The binder covers a mostly helical surface of a RimI-like ribosomal protein S18 acetylase from Aliidiomarina, where small nonpolar and aromatic side chains lie beside acidic ones. All structures and outcomes here are computed predictions about the interface, not measurements.

Target sequence: MSPKLSTLHPLTEATPLDIPAIAALEFEYYAQESFSAGVFYQAIAQWPSPLWVVKEGQQLLGYALIGPGKDTQEAWIMAALVAHEGRGKGIGKALCQACIESASARGVRELKLTVAPDNQVAVGLYQQLGFTTVTIVADFFGPGEDRLLMSLAL

Starting binder, 76 residues: QSPGDRYLAEEMMRNPEFRRDYERVLRQRDELMRAIESGALSEEEAARGRAELRAALIEFAAKHPAIYLEAGRLNQ

A model of the two together, with the target as the first chain:
């Protein structure tokens, strides 16, 4: 069952043909801190959860990457990115809902993520979807770079 | 640091063409982001810049395809 679909922006599972576009979008927003293309290949080839993409025609509008946790009952949203052109279309919510539904369908009991506290749009979205803050990880990327660790019970 | 970061650093050291191409796309990306953040670009100019950057990155990946597969192997 496909998670909540827009008739204009269908949500699909990525294939390796999508990786150049995903990596390009990732580099645009994160530069040297980008996940490598190899991580996306591993996700498609080796990890149990789909790598979700939203496209409009040939244009990638967003993706969400789910990584495995410490055991089969835990998973992580490692990245959820919406291209500038995809903003304001509900794509971020649809991607996160797909992560939740696919994880639940596979028997995941806890879905986790980290997010910058000042990213109020993302924090608000995760709270709307039922995520709660478990703790604050101080200095995650260095002094003053705190992250919220958020979790959703499934 | 991810294992992909180690592969990137090694390729930068041993492949001058890869290094030049990588540094070029990084400069293009940084210049675009600075211009967007400063408000120097119209919405149309920003959209064109994003499309050009993404095309350049796809071309970079096509020219250096081993990066995708080699980084995956090195992560194991």
């Amino acid at each position: 069952m496909s998670p909540k679909l827009s008739t204009l922006h269908p949500l699909t599972e990525a294939t390796p043909l999508d990786i150049p576009a995903i990596a390009a979008l990732e580099f645009e927003y994160y530069a040297q801190e980008s996940f490598s293309a190899g991580v996306f290949y591993q996700a498609i080839a080796q990890w149990p959860s789909p790598l979700w993409v939203v496209k409009e025609g040939q244009q990638l509008l967003g993706y969400a990457l789910i990584g495995p946790g410490k055991d089969t009952q835990e998973a992580w949203i490692m990245a959820a990115l919406v291209a500038h052109e995809g903003r304001g279309k509900g794509i971020g919510k649809a991607l996160c809902q797909a992560c939740i539904e696919s994880a639940s369908a596979r028997g995941v009991r806890e879905l986790k993520l980290t997010v910058a506290p000042d990213n109020q749009v993302a924090v608000g979205l995760y709270q709307q979807l039922g995520f709660t803050t478990v703790t604050i990880v101080a200095d995650f990327f260095g002094p003053g770079e705190d992250r919220l660790l958020m979790s959703l019970a499934l | 640091q991810s294992p992909g970061d180690r592969y990137l650093a090694e390729e930068m050291m041993r492949n001058p063409e890869f290094r030049r191409d990588y540094e070029r796309v990084l400069r293009q990306r940084d210049e675009l982001m600075r211009a967007i953040e400063s408000g120097a670009l119209s919405e149309e100019e920003a959209a064109r810049g994003r499309a050009e950057l993404r095309a350049a990155l796809i071309e970079f990946a096509a020219k250096h395809p081993a990066i995708y597969l080699e980084a995956g192997r090195l992560n194991q």

A script chooses the substitutions, making each mutant from the running best, which is initially the starting binder.

Glutamate in place of Leu26, with leucine in place of Arg29, likely disfavors complex formation strongly. In the starting binder, Leu26 rests on the target's Phe27 and Gln32, and Arg29 hydrogen-bonds to the target backbone at Glu28 and Tyr29. The mutant has no reliable pose. Charge beside an aromatic ring, lost hydrogen bonds, or both could be responsible.

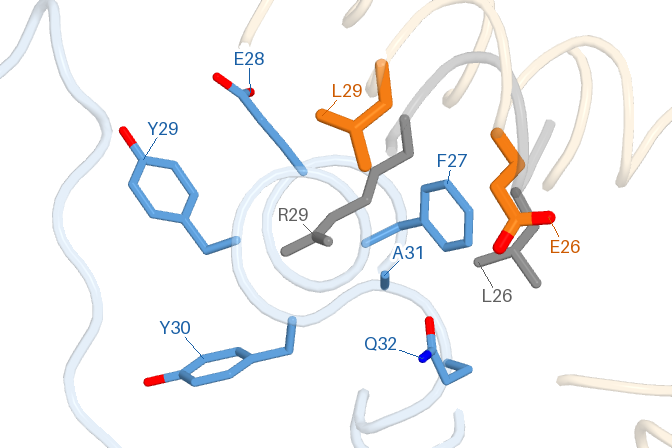
Glutamate for Leu26 and leucine for Arg29 near target Phe27, Glu28 and Gln32, with old side chains gray, new ones orange and target residues blue. Each close-up shows one of several predicted models, with close polar atoms joined by dashes; the description keeps to bonds found in a majority of the models.

Alanine in place of Tyr22, with methionine in place of Arg50, probably lowers affinity greatly, per the model. Tyr22 lies against target Phe27, while Arg50 touches target His84 and forms a salt bridge with Glu28. The mutant gives up both a ring and a charge, and no dependable placement emerges to tell their effects apart.

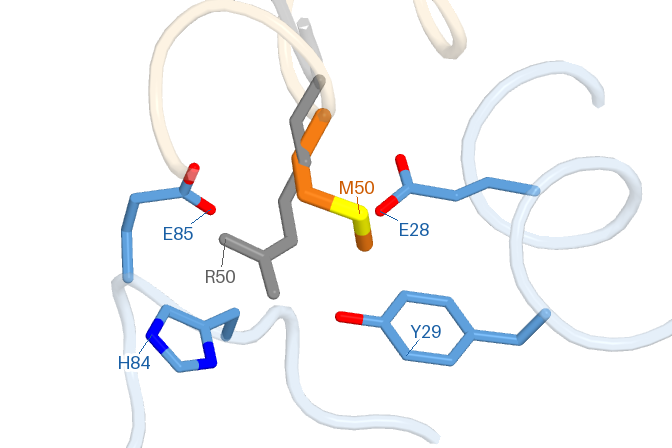
Methionine for Arg50, overlaid on the earlier pose, near target Glu28, His84 and Glu85.

Once tyrosine in place of Met33 and alanine in place of Pro65 are adopted, the binder is predicted to bind more tightly. Met33 only grazes target Glu28, whereas tyrosine packs against it and adds a hydrogen bond. Position 65 has no lasting target contact either way, though alanine may suit its helix better, so the credit cannot be assigned. The pose shifts: Arg54 gains packing on target Ala24 and Leu57 on Glu28, while Arg50 keeps only His84. This becomes the running best.

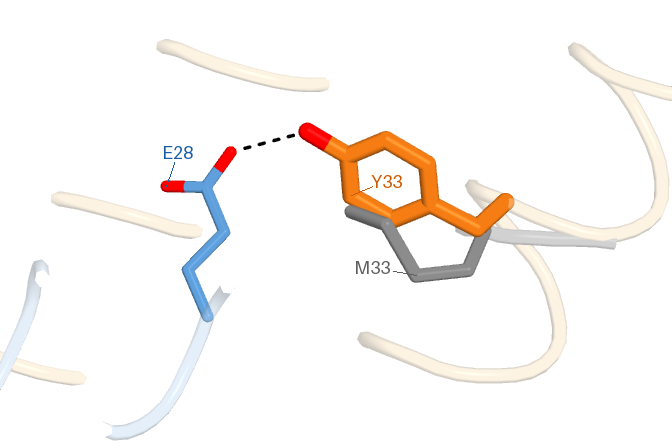
Tyrosine for Met33 beside target Glu28.

With threonine in place of Arg50, predicted binding comes out far weaker than for the running best. Arginine packs on target His84, and the mutant finds no convincing pose. That contact seems too modest to explain the loss, so arginine's charge near the acidic target surface may also matter.

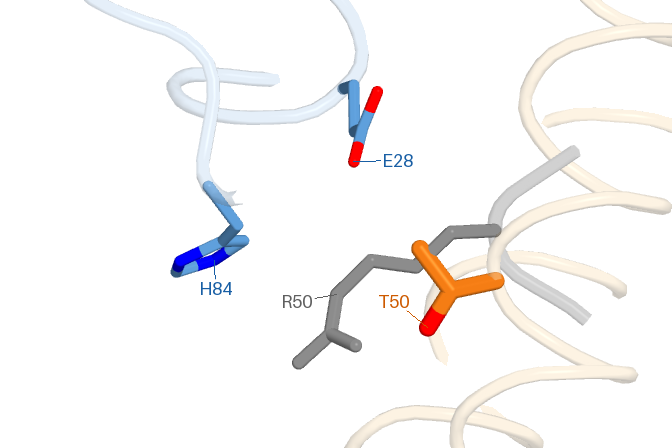
Threonine for Arg50 near target Glu28 and His84.

If alanine is put in place of Ser2, binding is likely to be comparable. This loop serine only brushes target Phe141, and alanine makes no persistent contact, so little seems to be at stake. Ser2 stays.

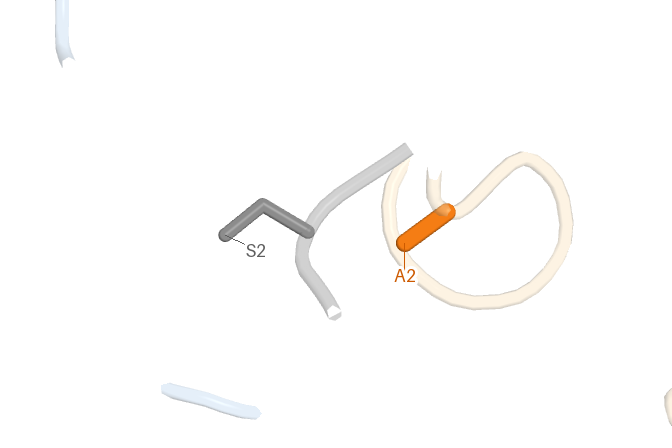
Alanine for Ser2, with the old binder overlaid on the new pose and no target residue close enough to draw.

The interface after leucine in place of Arg50 is plausibly much less stable. Leucine could in principle pack on target His84 as arginine does, yet the model cannot place the mutant with confidence. Nonpolar bulk appears to be no substitute for arginine's reach and charge.

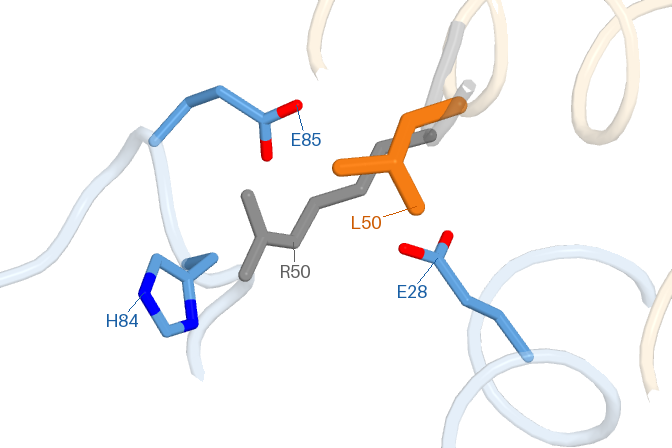
Leucine for Arg50 near target Glu28, His84 and Glu85.

Lysine in place of Arg29, with histidine in place of Tyr33, likely disfavors complex formation by a wide margin. Arg29 now hydrogen-bonds to the target backbone from Phe27 to Tyr29, and Tyr33 to target Glu28. Lysine keeps the charge without the branched donor group, and histidine is shorter than tyrosine. Either change might explain why the pose becomes uncertain.

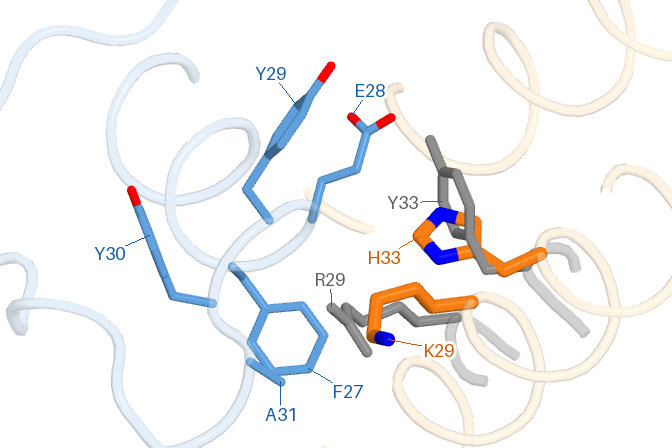
Lysine for Arg29 and histidine for Tyr33 near target Phe27, Glu28 and Tyr29.

Glutamate in place of Ala62, with tryptophan in place of His64, probably boosts affinity, per the model. Position 62 packs on target Pro20 before and after, position 64 stays out of regular contact, and Ile58 loses its touch on target Ala24. The contacts do not explain the gain. Both substitutions are carried forward.

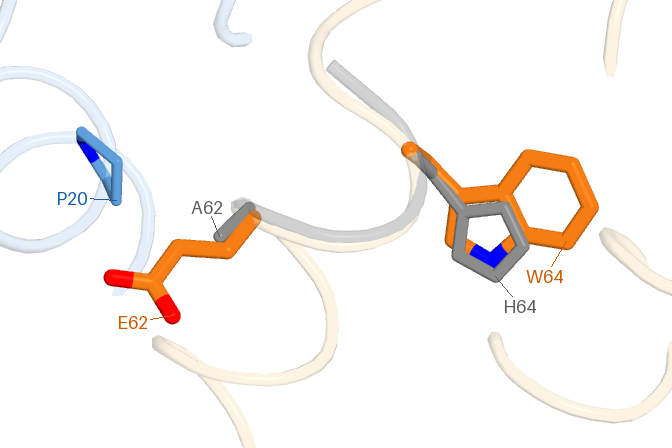
Glutamate for Ala62 and tryptophan for His64, with target Pro20.

Once isoleucine in place of Leu57 and phenylalanine in place of Ile58 are introduced, the binder is expected to bind far more loosely. Leu57 fits against target Ala24, Phe27 and Glu28, and Ile58 against Pro20 and Ala21. The mutant has no trustworthy pose. Both positions remain hydrophobic, which suggests that shape matters at one or both.

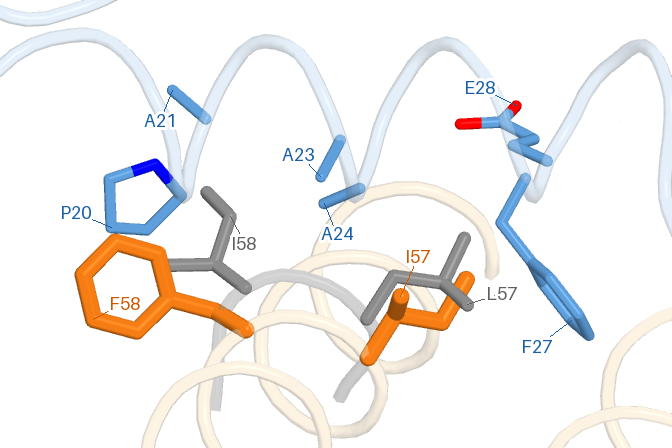
Isoleucine for Leu57 and phenylalanine for Ile58 near target Pro20, Ala21, Ala24 and Phe27.

With tyrosine in place of both Arg50 and Arg54, modelled binding comes out much weaker than for the running best. Arg50 touches target His84, and Arg54 forms salt bridges with target Glu28 and Glu85, which neutral rings cannot do. No clear pose results, though the change at position 50 might be enough to cause that.

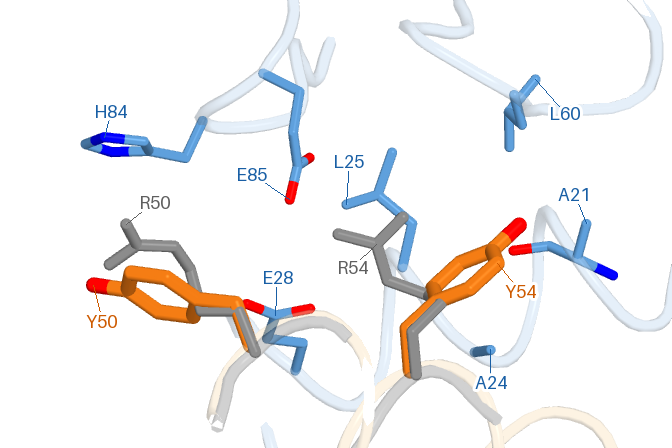
Tyrosines for Arg50 and Arg54, overlaid on the earlier pose, near target Glu28, His84 and Glu85.

If glycine is put in place of Arg50, binding is likely to be far poorer. No side chain remains to meet target His84, and the binder's placement is unresolved. Glycine can also loosen a helix, but leucine's similar result points to the loss of arginine itself.

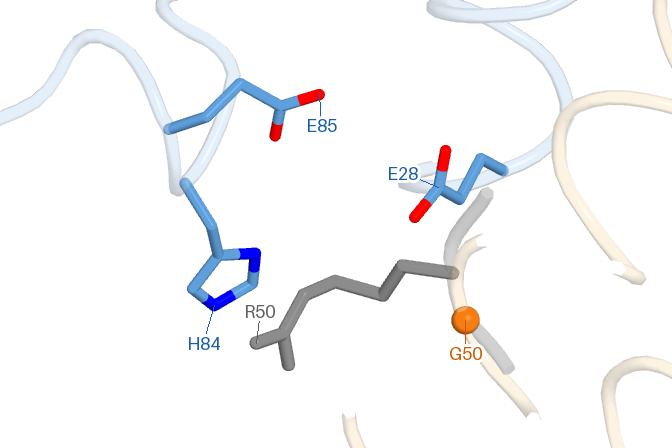
Glycine for Arg50 near target Glu28, His84 and Glu85.

The interface after serine in place of Arg50 and asparagine in place of Arg54 is plausibly far less stable. The arginines reach target His84, Glu28 and Glu85, whereas their replacements are short and uncharged, and the mutant lacks a credible pose. Polarity alone seems insufficient for this pair.

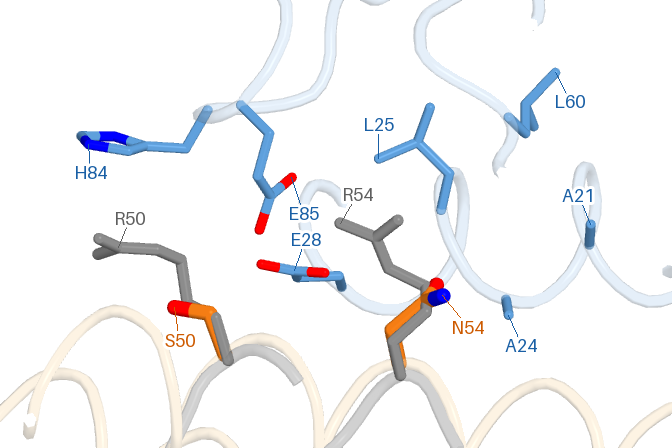
Serine for Arg50 and asparagine for Arg54, overlaid on the earlier pose, near target Glu28, His84 and Glu85.

Leucine in place of Arg50, with tyrosine in place of Leu69, likely disfavors complex formation heavily. Tyrosine packs on target Tyr41 as Leu69 does, but the new Leu50 only skims target His84 and Glu28. The pose moves, taking Leu53 off target Glu28 and Arg54 off Ala24. The earlier single leucine mutant makes position 50 the probable cause.

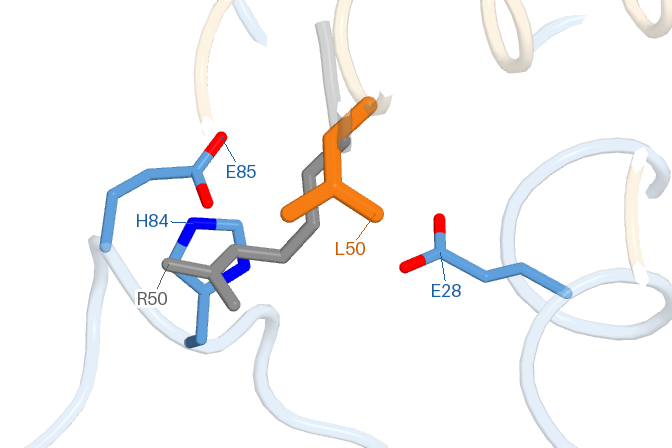
Leucine for Arg50 with target Glu28, His84 and Glu85.

Threonine in place of Leu57 probably lowers affinity, per the model. It keeps leucine's contacts with target Ala24 and Phe27 but loses the one with Glu28. A shorter, partly polar side chain branched near the backbone presumably fills this site less well.

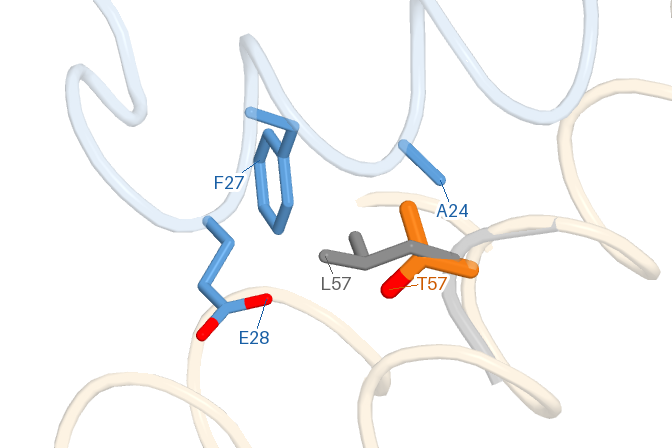
Threonine for Leu57 against target Ala24, Phe27 and Glu28.

Once isoleucine in place of Leu26 and leucine in place of Arg50 are introduced, the binder is predicted to bind much more loosely. The original residues meet target Phe27, Gln32 and His84, and the mutant cannot be placed reliably. Leucine at position 50 does comparable harm alone, so this says little about isoleucine.

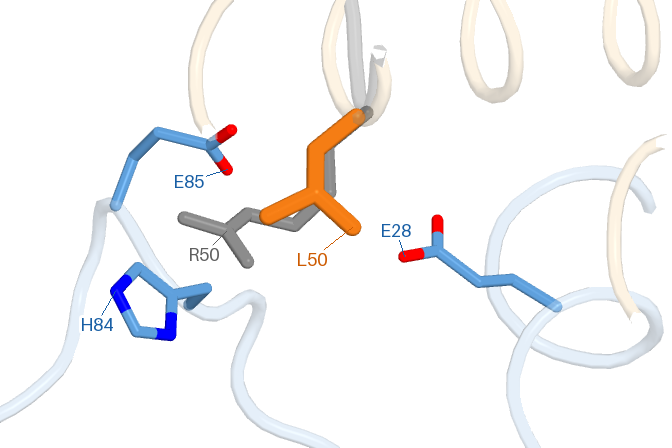
Leucine for Arg50, overlaid on the earlier pose, near target Glu28, His84 and Glu85.

With glutamine in place of Leu69, predicted binding comes out stronger than for the running best. Both residues pack on target Tyr41, and elsewhere Arg29 loses its packing on target Phe27. An amide might suit a partly exposed site, but the contacts offer no clear reason. Glutamine is kept.

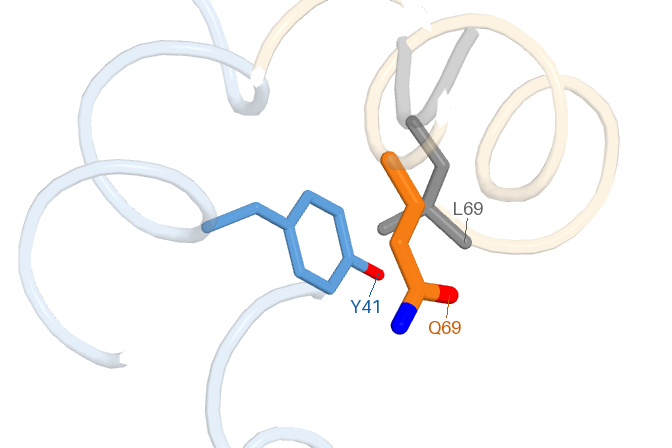
Glutamine for Leu69 beside target Tyr41.

If phenylalanine is put in place of Ala61, binding is likely to be better. Alanine reaches only target Pro20, while the ring also covers Ala23, Ala24, Phe27 and Ala37, apparently filling a nonpolar hollow. Asn75 gains a hydrogen bond to target Gln42, although Asp5 loses one to the target's Ser36 backbone and Tyr68 leaves Ser36 and Gly38. This becomes the running best.

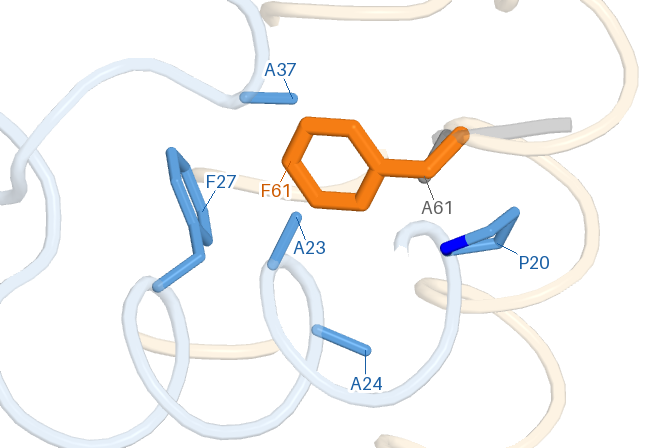
Phenylalanine for Ala61 among target Pro20, Ala23, Ala24, Phe27 and Ala37.

The interface after asparagine in place of Arg29 and histidine in place of Arg54 is plausibly about as stable as before. Asn29 packs on target Phe27 without arginine's backbone hydrogen bonds, and His54 merely grazes target Ala24 and Glu28, with no salt bridges. The contacts do not explain this tolerance, but neither arginine appears indispensable in this background. The running best stands.

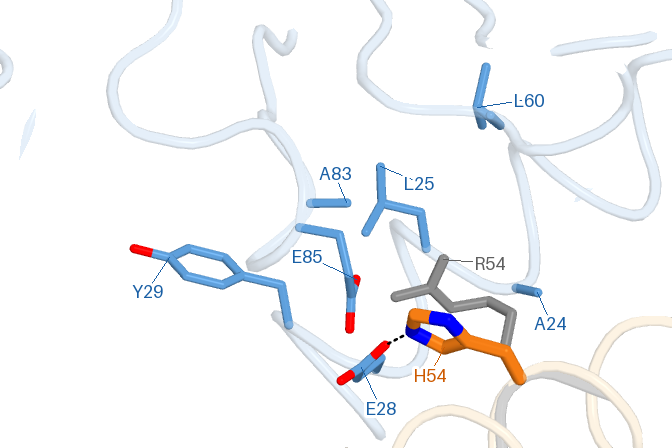
Histidine for Arg54 near target Ala24, Glu28 and Glu85.

The overall best design carries Tyr33, Phe61, Glu62, Trp64, Ala65 and Gln69. Its interface is confidently modelled, and it is predicted to bind far better than the starting binder.

Final sequence: QSPGDRYLAEEMMRNPEFRRDYERVLRQRDELYRAIESGALSEEEAARGRAELRAALIEFFEKWAAIYQEAGRLNQ

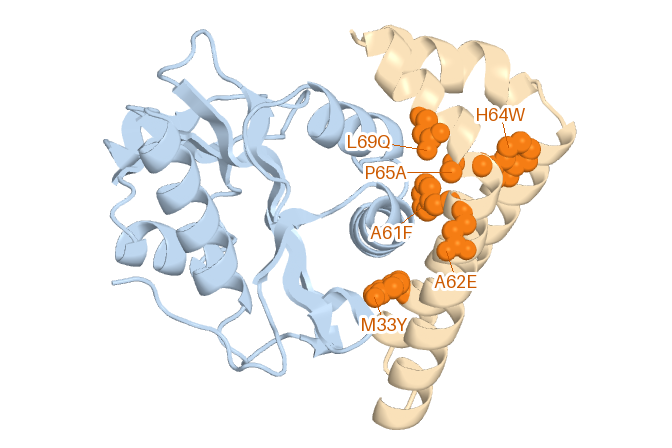
The final complex, with the target pale blue, the binder pale orange and side chains that differ from the start as orange spheres.

For this target, the predictions favor well-fitted hydrophobic side chains on the surface running from its Pro20 to Phe27 and Ala37. Phenylalanine at binder position 61 and leucine at 57 have the most direct support. Tyr22, Leu26 and Ile58 flank them, though these are never varied alone.

At the target's acidic patch around Glu28, His84 and Glu85, the predictions favor arginine at binder position 50, since every mutant lacking it fares far worse. Tyrosine at 33 supplies a hydrogen bond to target Glu28, although its benefit is not separated from that of Ala65. The binder's Arg29 and Arg54 add polar contacts but can be exchanged together for asparagine and histidine at little predicted cost.

Toward the binder's end, glutamine is preferred to leucine at position 69, against target Tyr41, and Glu62 with Trp64 is favored as a pair for unclear reasons. The predictions argue against small or uncharged replacements at position 50, a short polar residue at 57, and assuming that chemically similar side chains are interchangeable.